# Mutating a minibinder against SKA complex subunit 1

The starting design is an 89-residue helical minibinder that lays its fourth helix across SKA complex subunit 1 from Clupeocephala, with support from its third. All structures and binding effects here come from computation rather than measurement.

Target sequence: MRQARTVWTVSRPLGTSKSPAGTSSRRWFITTREFEGIPQYMKGRVSYEQLNAAVSSMNAAATAKYKIFHQPVKGLSNHARKLHQRFKDQETKETKGQFFVVEEDIREFTQMKVDKRFQGILTMLRHCQRLRELRGGGLTRYLFL

Starting design: SSLDERIERIMRKVAEKAKKKPPEIREKYERVLELARRVKEAKTREERERLIKEAEELADEILKMGDDISGYRLLLFLIALLQVLDIMQ

Here is the predicted structure of the unmutated complex.
């Protein structure tokens, strides 16, 4: 029997089924063992807390995006309708059935600045196999693994 | 800690946002603030995660009521910080 893949970003936002408290939620974050395994040159001055704050923020961005995207357009505010259209326009064949954010989503839904530190955090999240990049049409998409 | 200070700052922003909401929506914002306080005081990870899930459900309800997204994203940011607090324990 295949084990269910941990979905650290999307299954939580929908809230359609209950997970056992405390067991599945811990799979979302970088463990202390994983963090210790990240090369120091890659971490720089980023702490365990800061890295996991970024994980939590990325999860919140995807949650907000897909909750809005899956709402009926009729019930959305004007701002949310503009976001819904952007989300639709940014879908591709390669992203079908996948959850992703772009830098604009990070700016919209999080307090994180999209700067050099942010790029270092993405590198660490890719190293820990939490994200994969897709580049196309002048846009970088960060797929949640 | 600086995490605690950030949580307190965001809770104050949520409280200010709530004051501007219709009573039904305001009640849900205030409930999320109550849950956040309980997360900070909780002694077990199980309790914290239960409270966080309750807060997530309330945020989802607020979105479905057609409230503007500025409040919704602020609630999600608060919840995100509470999740970090939980893993740091």
């Amino acid at each position: 029997m295949r084990q269910a893949r941990t979905v650290w970003t999307v299954s939580r936002p929908l809230g359609t089924s209950k997970s056992p408290a405390g067991t599945s939620s811990r799979r979302w974050f970088i463990t202390t063992r994983e963090f210790e395994g990240i090369p120091q040159y890659m971490k720089g001055r980023v702490s365990y807390e800061q890295l996991n704050a970024a994980v939590s923020s990325m999860n919140a961005a995807a949650t907000a995006k897909y909750k809005i995207f899956h709402q009926p357009v009729k019930g959305l505010s004007n701002h949310a309708r503009k976001l819904h259209q952007r989300f639709k326009d940014q879908e591709t064949k390669e992203t079908k059935g996948q959850f992703f954010v772009v830098e604009e989503d990070i700016r919209e839904f999080t307090q994180m600045k999209v700067d050099k530190r942010f790029q270092g955090i993405l590198t660490m999240l890719r190293h820990c196999q939490r994200l994969r990049e897709l580049r196309g049409g002048g846009l970088t998409r960060y797929l949640f693994l | 800690s600086s995490l605690d200070e950030r949580i307190e700052r965001i809770m104050r922003k949520v409280a200010e946002k709530a004051k501007k909401k219709p009573p039904e929506i305001r009640e849900k914002y205030e409930r999320v603030l109550e849950l956040a306080r309980r997360v900070k005081e909780a002694k077990t990870r199980e309790e914290r995660e239960r409270l966080i899930k309750e807060a997530e459900e309330l945020a989802d309800e607020i979105l479905k009521m057609g409230d503007d997204i500025s409040g919704y994203r602020l609630l999600l940011f608060l919840i995100a910080l509470l999740q970090v607090l939980d893993i740091m324990q």

At one end of helix 4, binder Ile69 and Arg73 sit by target His79, Glu108 and Phe109. Farther along, binder Ala80 and Gln83 hydrogen-bond to target Ser56, and the far end rests on target Phe29 and Tyr48. Each step mutates the working design, the best so far.

## I69E, R73Q, I87E

Ile69 touches target His79 and Leu83, Arg73 pairs with target Glu108, and Ile87 rests on target Phe29. Can two acids and an amide replace them?

The variant ranks far lower and has no reliable placement. Losing a salt bridge and two hydrophobic contacts together may be too much.

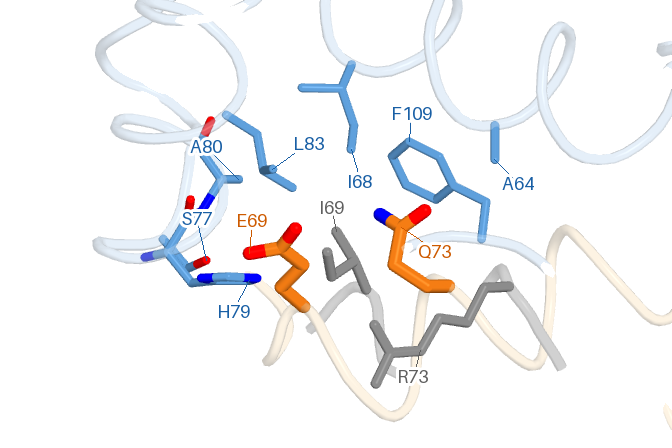
I69E and R73Q near target His79, Leu83 and Phe109, with old side chains gray, new ones orange and target residues blue. Here and below, any dashes link polar atoms that lie close in one sampled model; the text goes by what most predictions agree on, which may be fewer bonds.

## R45K, E49G, E56I, V84M

Binder Arg45 lies against target Arg26, binder Glu49 grazes it, Glu56 has no steady partner, and Val84 touches target Ala53. What follows from changing all four?

Predicted affinity is much lower. Met84 also reaches target Asn52, but the binder shifts and loses both hydrogen bonds to target Ser56. The longer side chain may displace helix 4, and glycine may loosen helix 3.

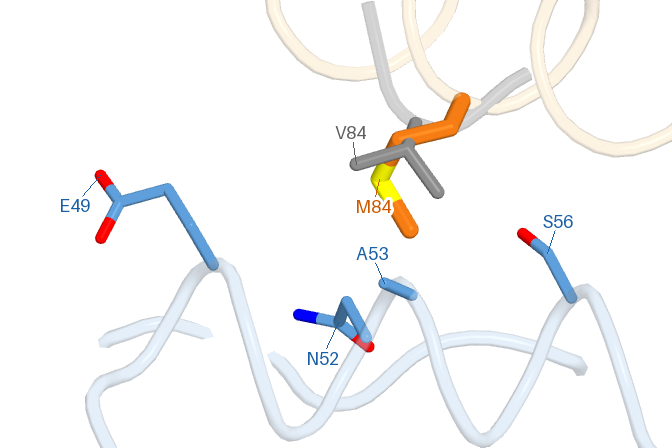
V84M beside target Asn52, Ala53 and Ser56.

## R45W, E56Q, R73L

Arg45 faces a like charge in target Arg26, Glu56 is free, and Arg73 contacts target Glu108 and Phe109. How do neutral replacements fare?

They are computed to be strongly unfavorable. In a shifted pose, Trp45 finds target Pro20 and Ala21. Leu73 keeps target Phe109 but cannot bond to Glu108, a plausible cost.

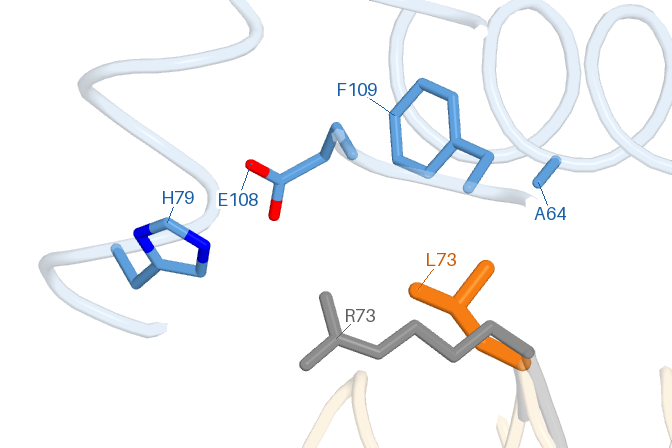
R73L beside target Glu108 and Phe109.

## E27R, E49R, D60E, Q83D

Binder Glu27 and Glu49 make little or no contact, Asp60 pairs with target Lys67, and Gln83 meets target Phe29 and Ser56. What does rearranging charges do?

It is predicted to weaken binding greatly. The binder moves, Arg49 touches target Ser24, and Glu60 keeps the salt bridge. Asp83 pairs with target Arg26 but drops the bond to Ser56, perhaps drawing helix 4 out of place.

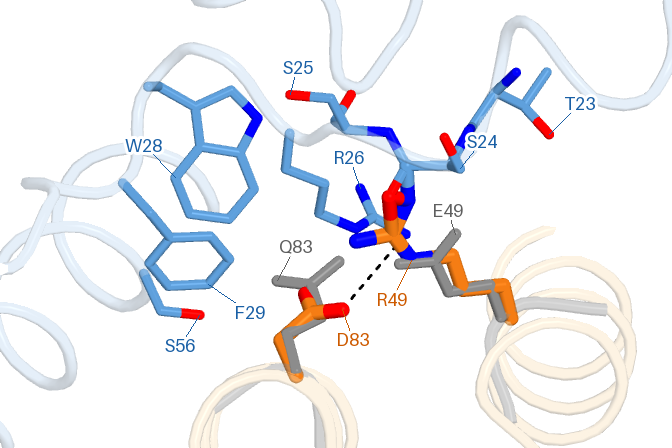
E49R and Q83D near target Ser24, Arg26, Phe29 and Ser56.

## E49I, E56R, F77A, Q83M

Binder Glu49 and Glu56 are peripheral, Phe77 leans on target Gln111, and Gln83 bonds to target Ser56. Can the ring and that bond be spared?

This variant ranks higher and becomes the working design. As the pose adjusts, Met83 stays on target Phe29, Ala77 only skims Gln111, and binder Leu63 leaves target Lys67. Methionine may suit the aromatic neighbor, though no mutation is tested alone.

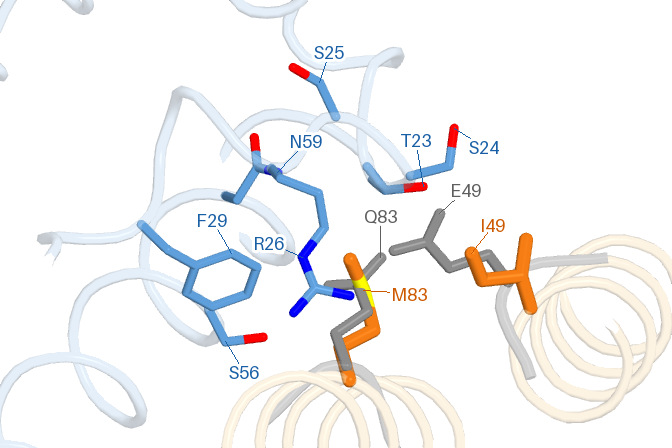
Q83M and E49I near target Arg26, Phe29 and Ser56.

## S2N, R56A, I69K

Ser2 brushes target Glu49, Arg56 is free, and Ile69 now nestles among target Ile68, His79 and Phe109. Is a positive charge welcome there?

By the model, this variant is far less likely to bind. No dependable pose emerges, possibly because lysine is costly to bury among largely nonpolar neighbors.

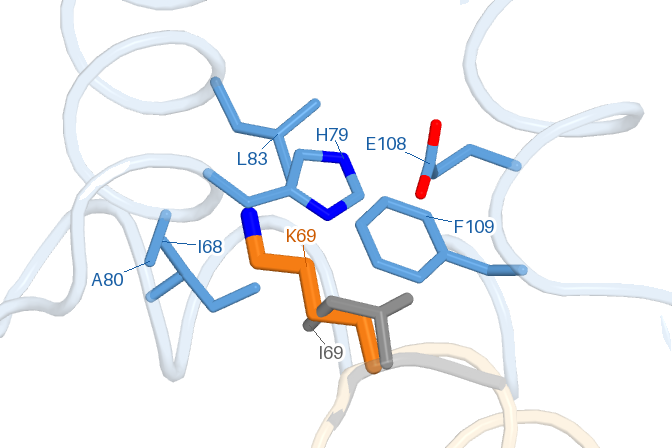
I69K overlaid on the earlier pose, near target Ile68, His79 and Phe109.

## R56K, I69V, L76M

Arg56 lacks a partner, Ile69 occupies that same patch, and Leu76 touches target Ala64. Do conservative mutations matter?

Predicted affinity drops sharply, and the placement becomes uncertain. Valine's shorter reach or methionine's flexibility could spoil the fit, but no contacts settle it.

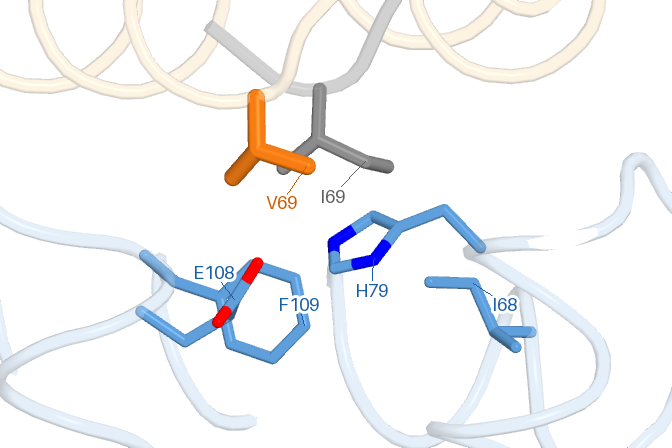
I69V among target Ile68, His79 and Phe109.

## R56E, I69Q, I87E

Arg56 is unengaged, Ile69 meets target Ile68, His79 and Phe109, and Ile87 meets target Arg26, Phe29 and Asn52. What if both isoleucines turn polar?

The step is computed to be favorable, and all three mutations carry forward. Gln69 hydrogen-bonds to the backbone and side chain of target Glu108, plausibly anchoring this end, while Glu87 retains target Phe29. The binder shifts, bringing its Tyr72 and Leu76 onto target Phe109 and easing Met83 off Phe29. I87E, also in the first step, is thus tolerable in this company.

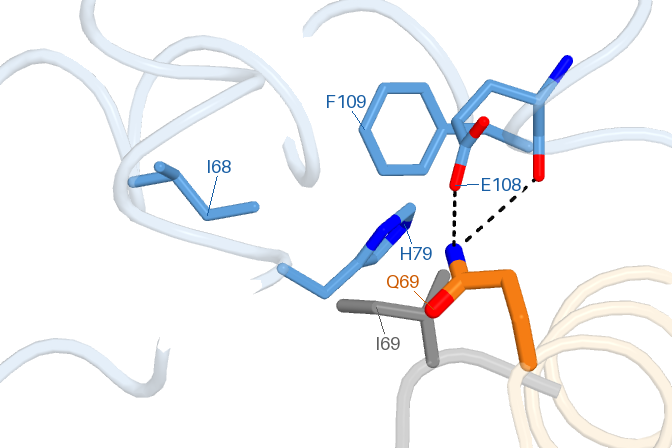
I69Q beside target His79, Glu108 and Phe109.

## D60E, R73Y, M83A

Asp60 pairs with target Lys67, Arg73 lies along target Glu108 and Phe109, and Met83 hardly reaches target Phe29 and Ser56. How does this combination rank?

It ranks far lower, without a trustworthy pose. Tyrosine may poorly replace a flexible cation beside an acid, although the other mutations could contribute.

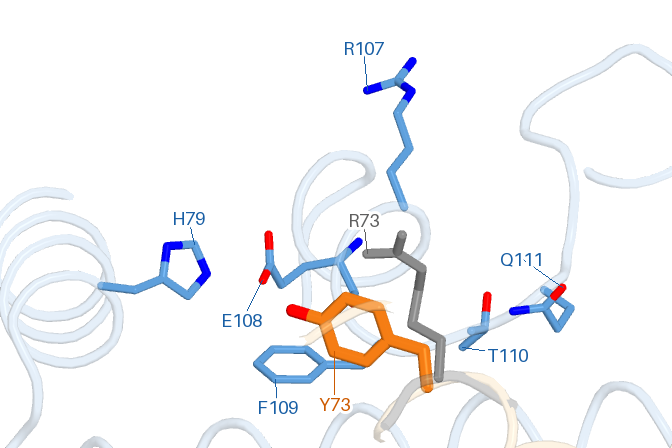
R73Y overlaid on the earlier pose, near target Glu108 and Phe109.

## L76P, A77E, E87V

Leu76, Ala77 and Glu87 touch target Phe109, Gln111 and Phe29, respectively. How does helix 4 take these mutations?

They are predicted to weaken binding severely, leaving no clear pose. Proline is the chief suspect, since it interrupts a helix's backbone hydrogen bonds.

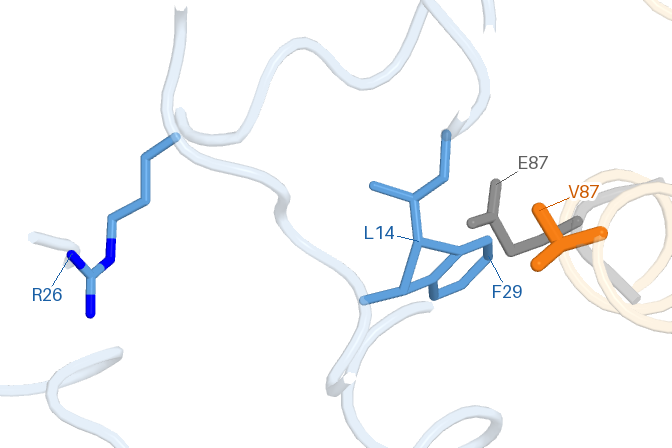
E87V near target Arg26 and Phe29.

## L3Y, R73Y, V84Y, M88H

Leu3 contacts target Glu49, Arg73 target Glu108 and Phe109, Val84 target Phe29 and Ala53, and Met88 target Tyr48. What do four aromatic rings bring?

The model finds binding much less likely and cannot place the binder reliably. Rigid rings may crowd sites fitted to smaller or more pliable side chains.

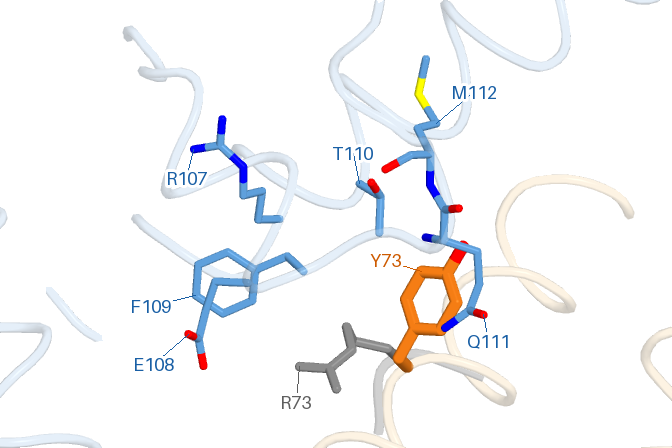
R73Y overlaid on the earlier pose, near target Glu108, Phe109 and Gln111.

## S2N, L3P, R6L, Q69E

Ser2 and the Leu3 backbone hydrogen-bond to target Glu49, Arg6 skims target Gln50 and Ala53, and Gln69 bonds to target Glu108. Is there latitude here?

The step is computed to be very unfavorable, with no settled pose. Proline lacks a backbone NH and glutamate lacks glutamine's donor group, so both target acids probably lose partners.

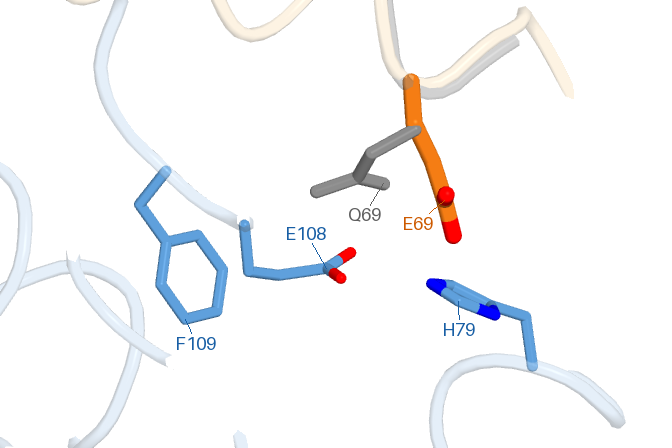
Q69E overlaid on the earlier pose, near target His79 and Glu108.

## I49E, D60E, L63F

Ile49 and Leu63 have no lasting target contact, while Asp60 pairs with target Lys67. What comes of two glutamates and a phenylalanine?

Predicted affinity is higher, making this the working design. Phe63 reaches target Ile68 and Ala80, Glu60 keeps the salt bridge, and binder Glu49 grazes target Arg27. The added hydrophobic packing is the likeliest reason, though it is not isolated.

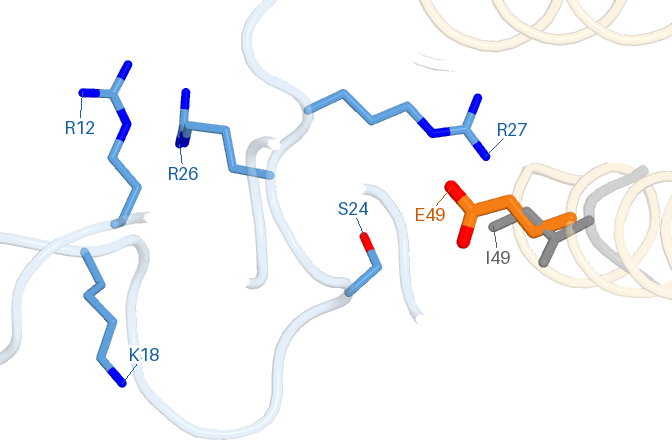
I49E near target Ser24, Arg26 and Arg27.

## E49W, Y72L, A77T

Binder Glu49 just reaches target Arg27, Tyr72 spans target Ala64 and Phe109, and Ala77 meets target Gln111. Does redistributing bulk help?

The variant ranks far below the working design, its position unresolved. Leucine may not span what tyrosine did, and threonine favors helices less than alanine.

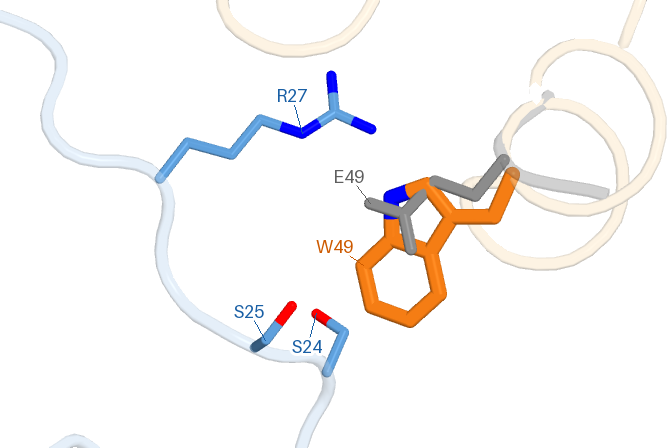
E49W overlaid on the earlier pose, near target Ser24, Ser25 and Arg27.

## L3P, E27R, M83D

Leu3 bonds to target Glu49, binder Glu27 is free, and Met83 now rests on target Arg27. Would an acid suit that arginine?

Binding is predicted to be much weaker, and no convincing pose forms. Proline cannot donate Leu3's hydrogen bond, and aspartate may be too short to replace methionine's packing.

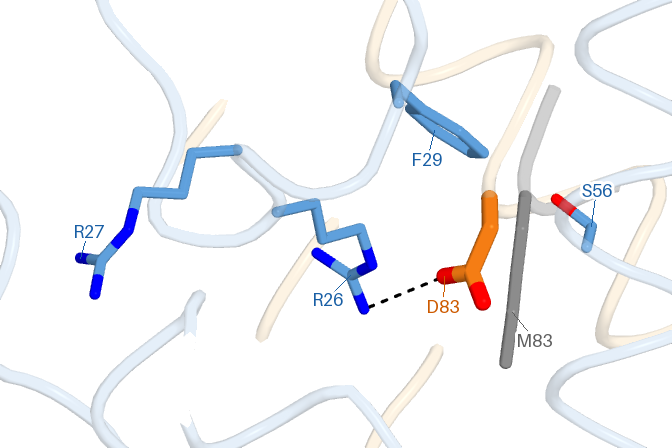
M83D near target Arg26, Arg27 and Phe29.

## R6L, A80S, M83D, V84I

Arg6 brushes target Gln50, binder Ala80 sits against target Ser56, Met83 touches target Arg27, and Val84 meets target Phe29 and Ala53. How does this cluster respond?

Predicted affinity is far lower, with the pose in doubt. Slightly larger side chains at 80 and 84 may crowd a close fit, and M83D is again a suspect.

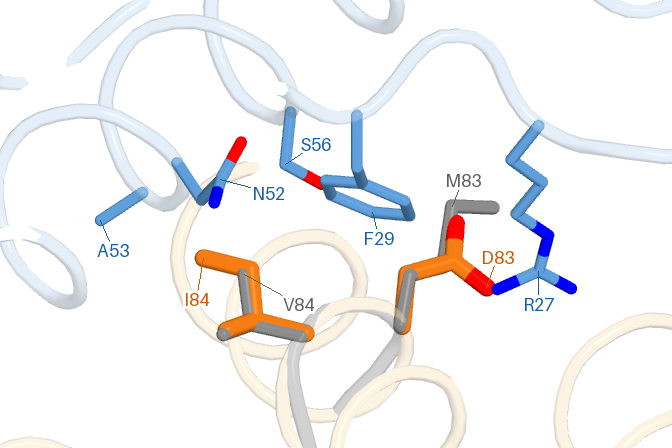
V84I and M83D overlaid on the earlier pose, near target Arg27, Phe29 and Ala53.

## The final design and what the target wants

The best design carries D60E, L63F, I69Q, F77A, Q83M and I87E, with binder positions 49 and 56 back at glutamate. It ranks far higher than the start, and its interface is predicted with confidence.

Final design: SSLDERIERIMRKVAEKAKKKPPEIREKYERVLELARRVKEAKTREERERLIKEAEELAEEIFKMGDDQSGYRLLLALIALLMVLDEMQ

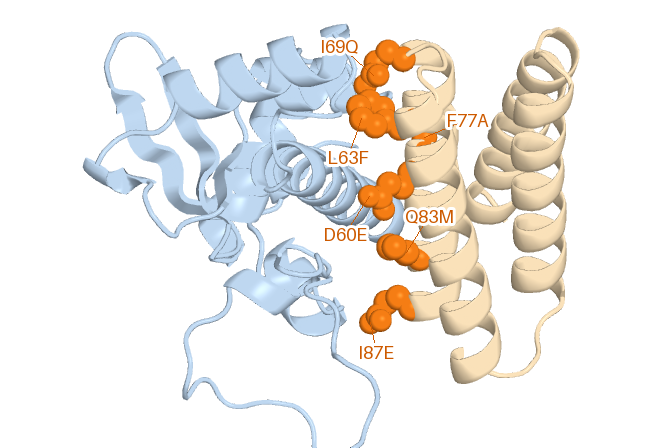
The final complex, with the target pale blue, the binder pale orange and side chains that differ from the start as orange spheres.

Because mutations came in groups, preferences at single positions are inferences. The predictions favor an interface carried by helix 4. It has a neutral hydrogen-bond donor at 69 for target Glu108, with Tyr72, Arg73 and Leu76 gathered around target Phe109. Small side chains at 77, 80 and 84 fit against target Gln111, Ser56 and Ala53. Met83 and Asp86 engage target Arg27, while Glu87 and Met88 cover target Phe29 and Tyr48.

Beyond that helix, the predictions favor an acid at 60 for target Lys67, an aromatic ring at 63 for target Ile68 and Ala80, and a backbone NH at 3 for target Glu49. They disfavor designs with proline at 3 or 76, a charge at 69, aspartate at 83, extra bulk at 84, or a replacement for Arg73.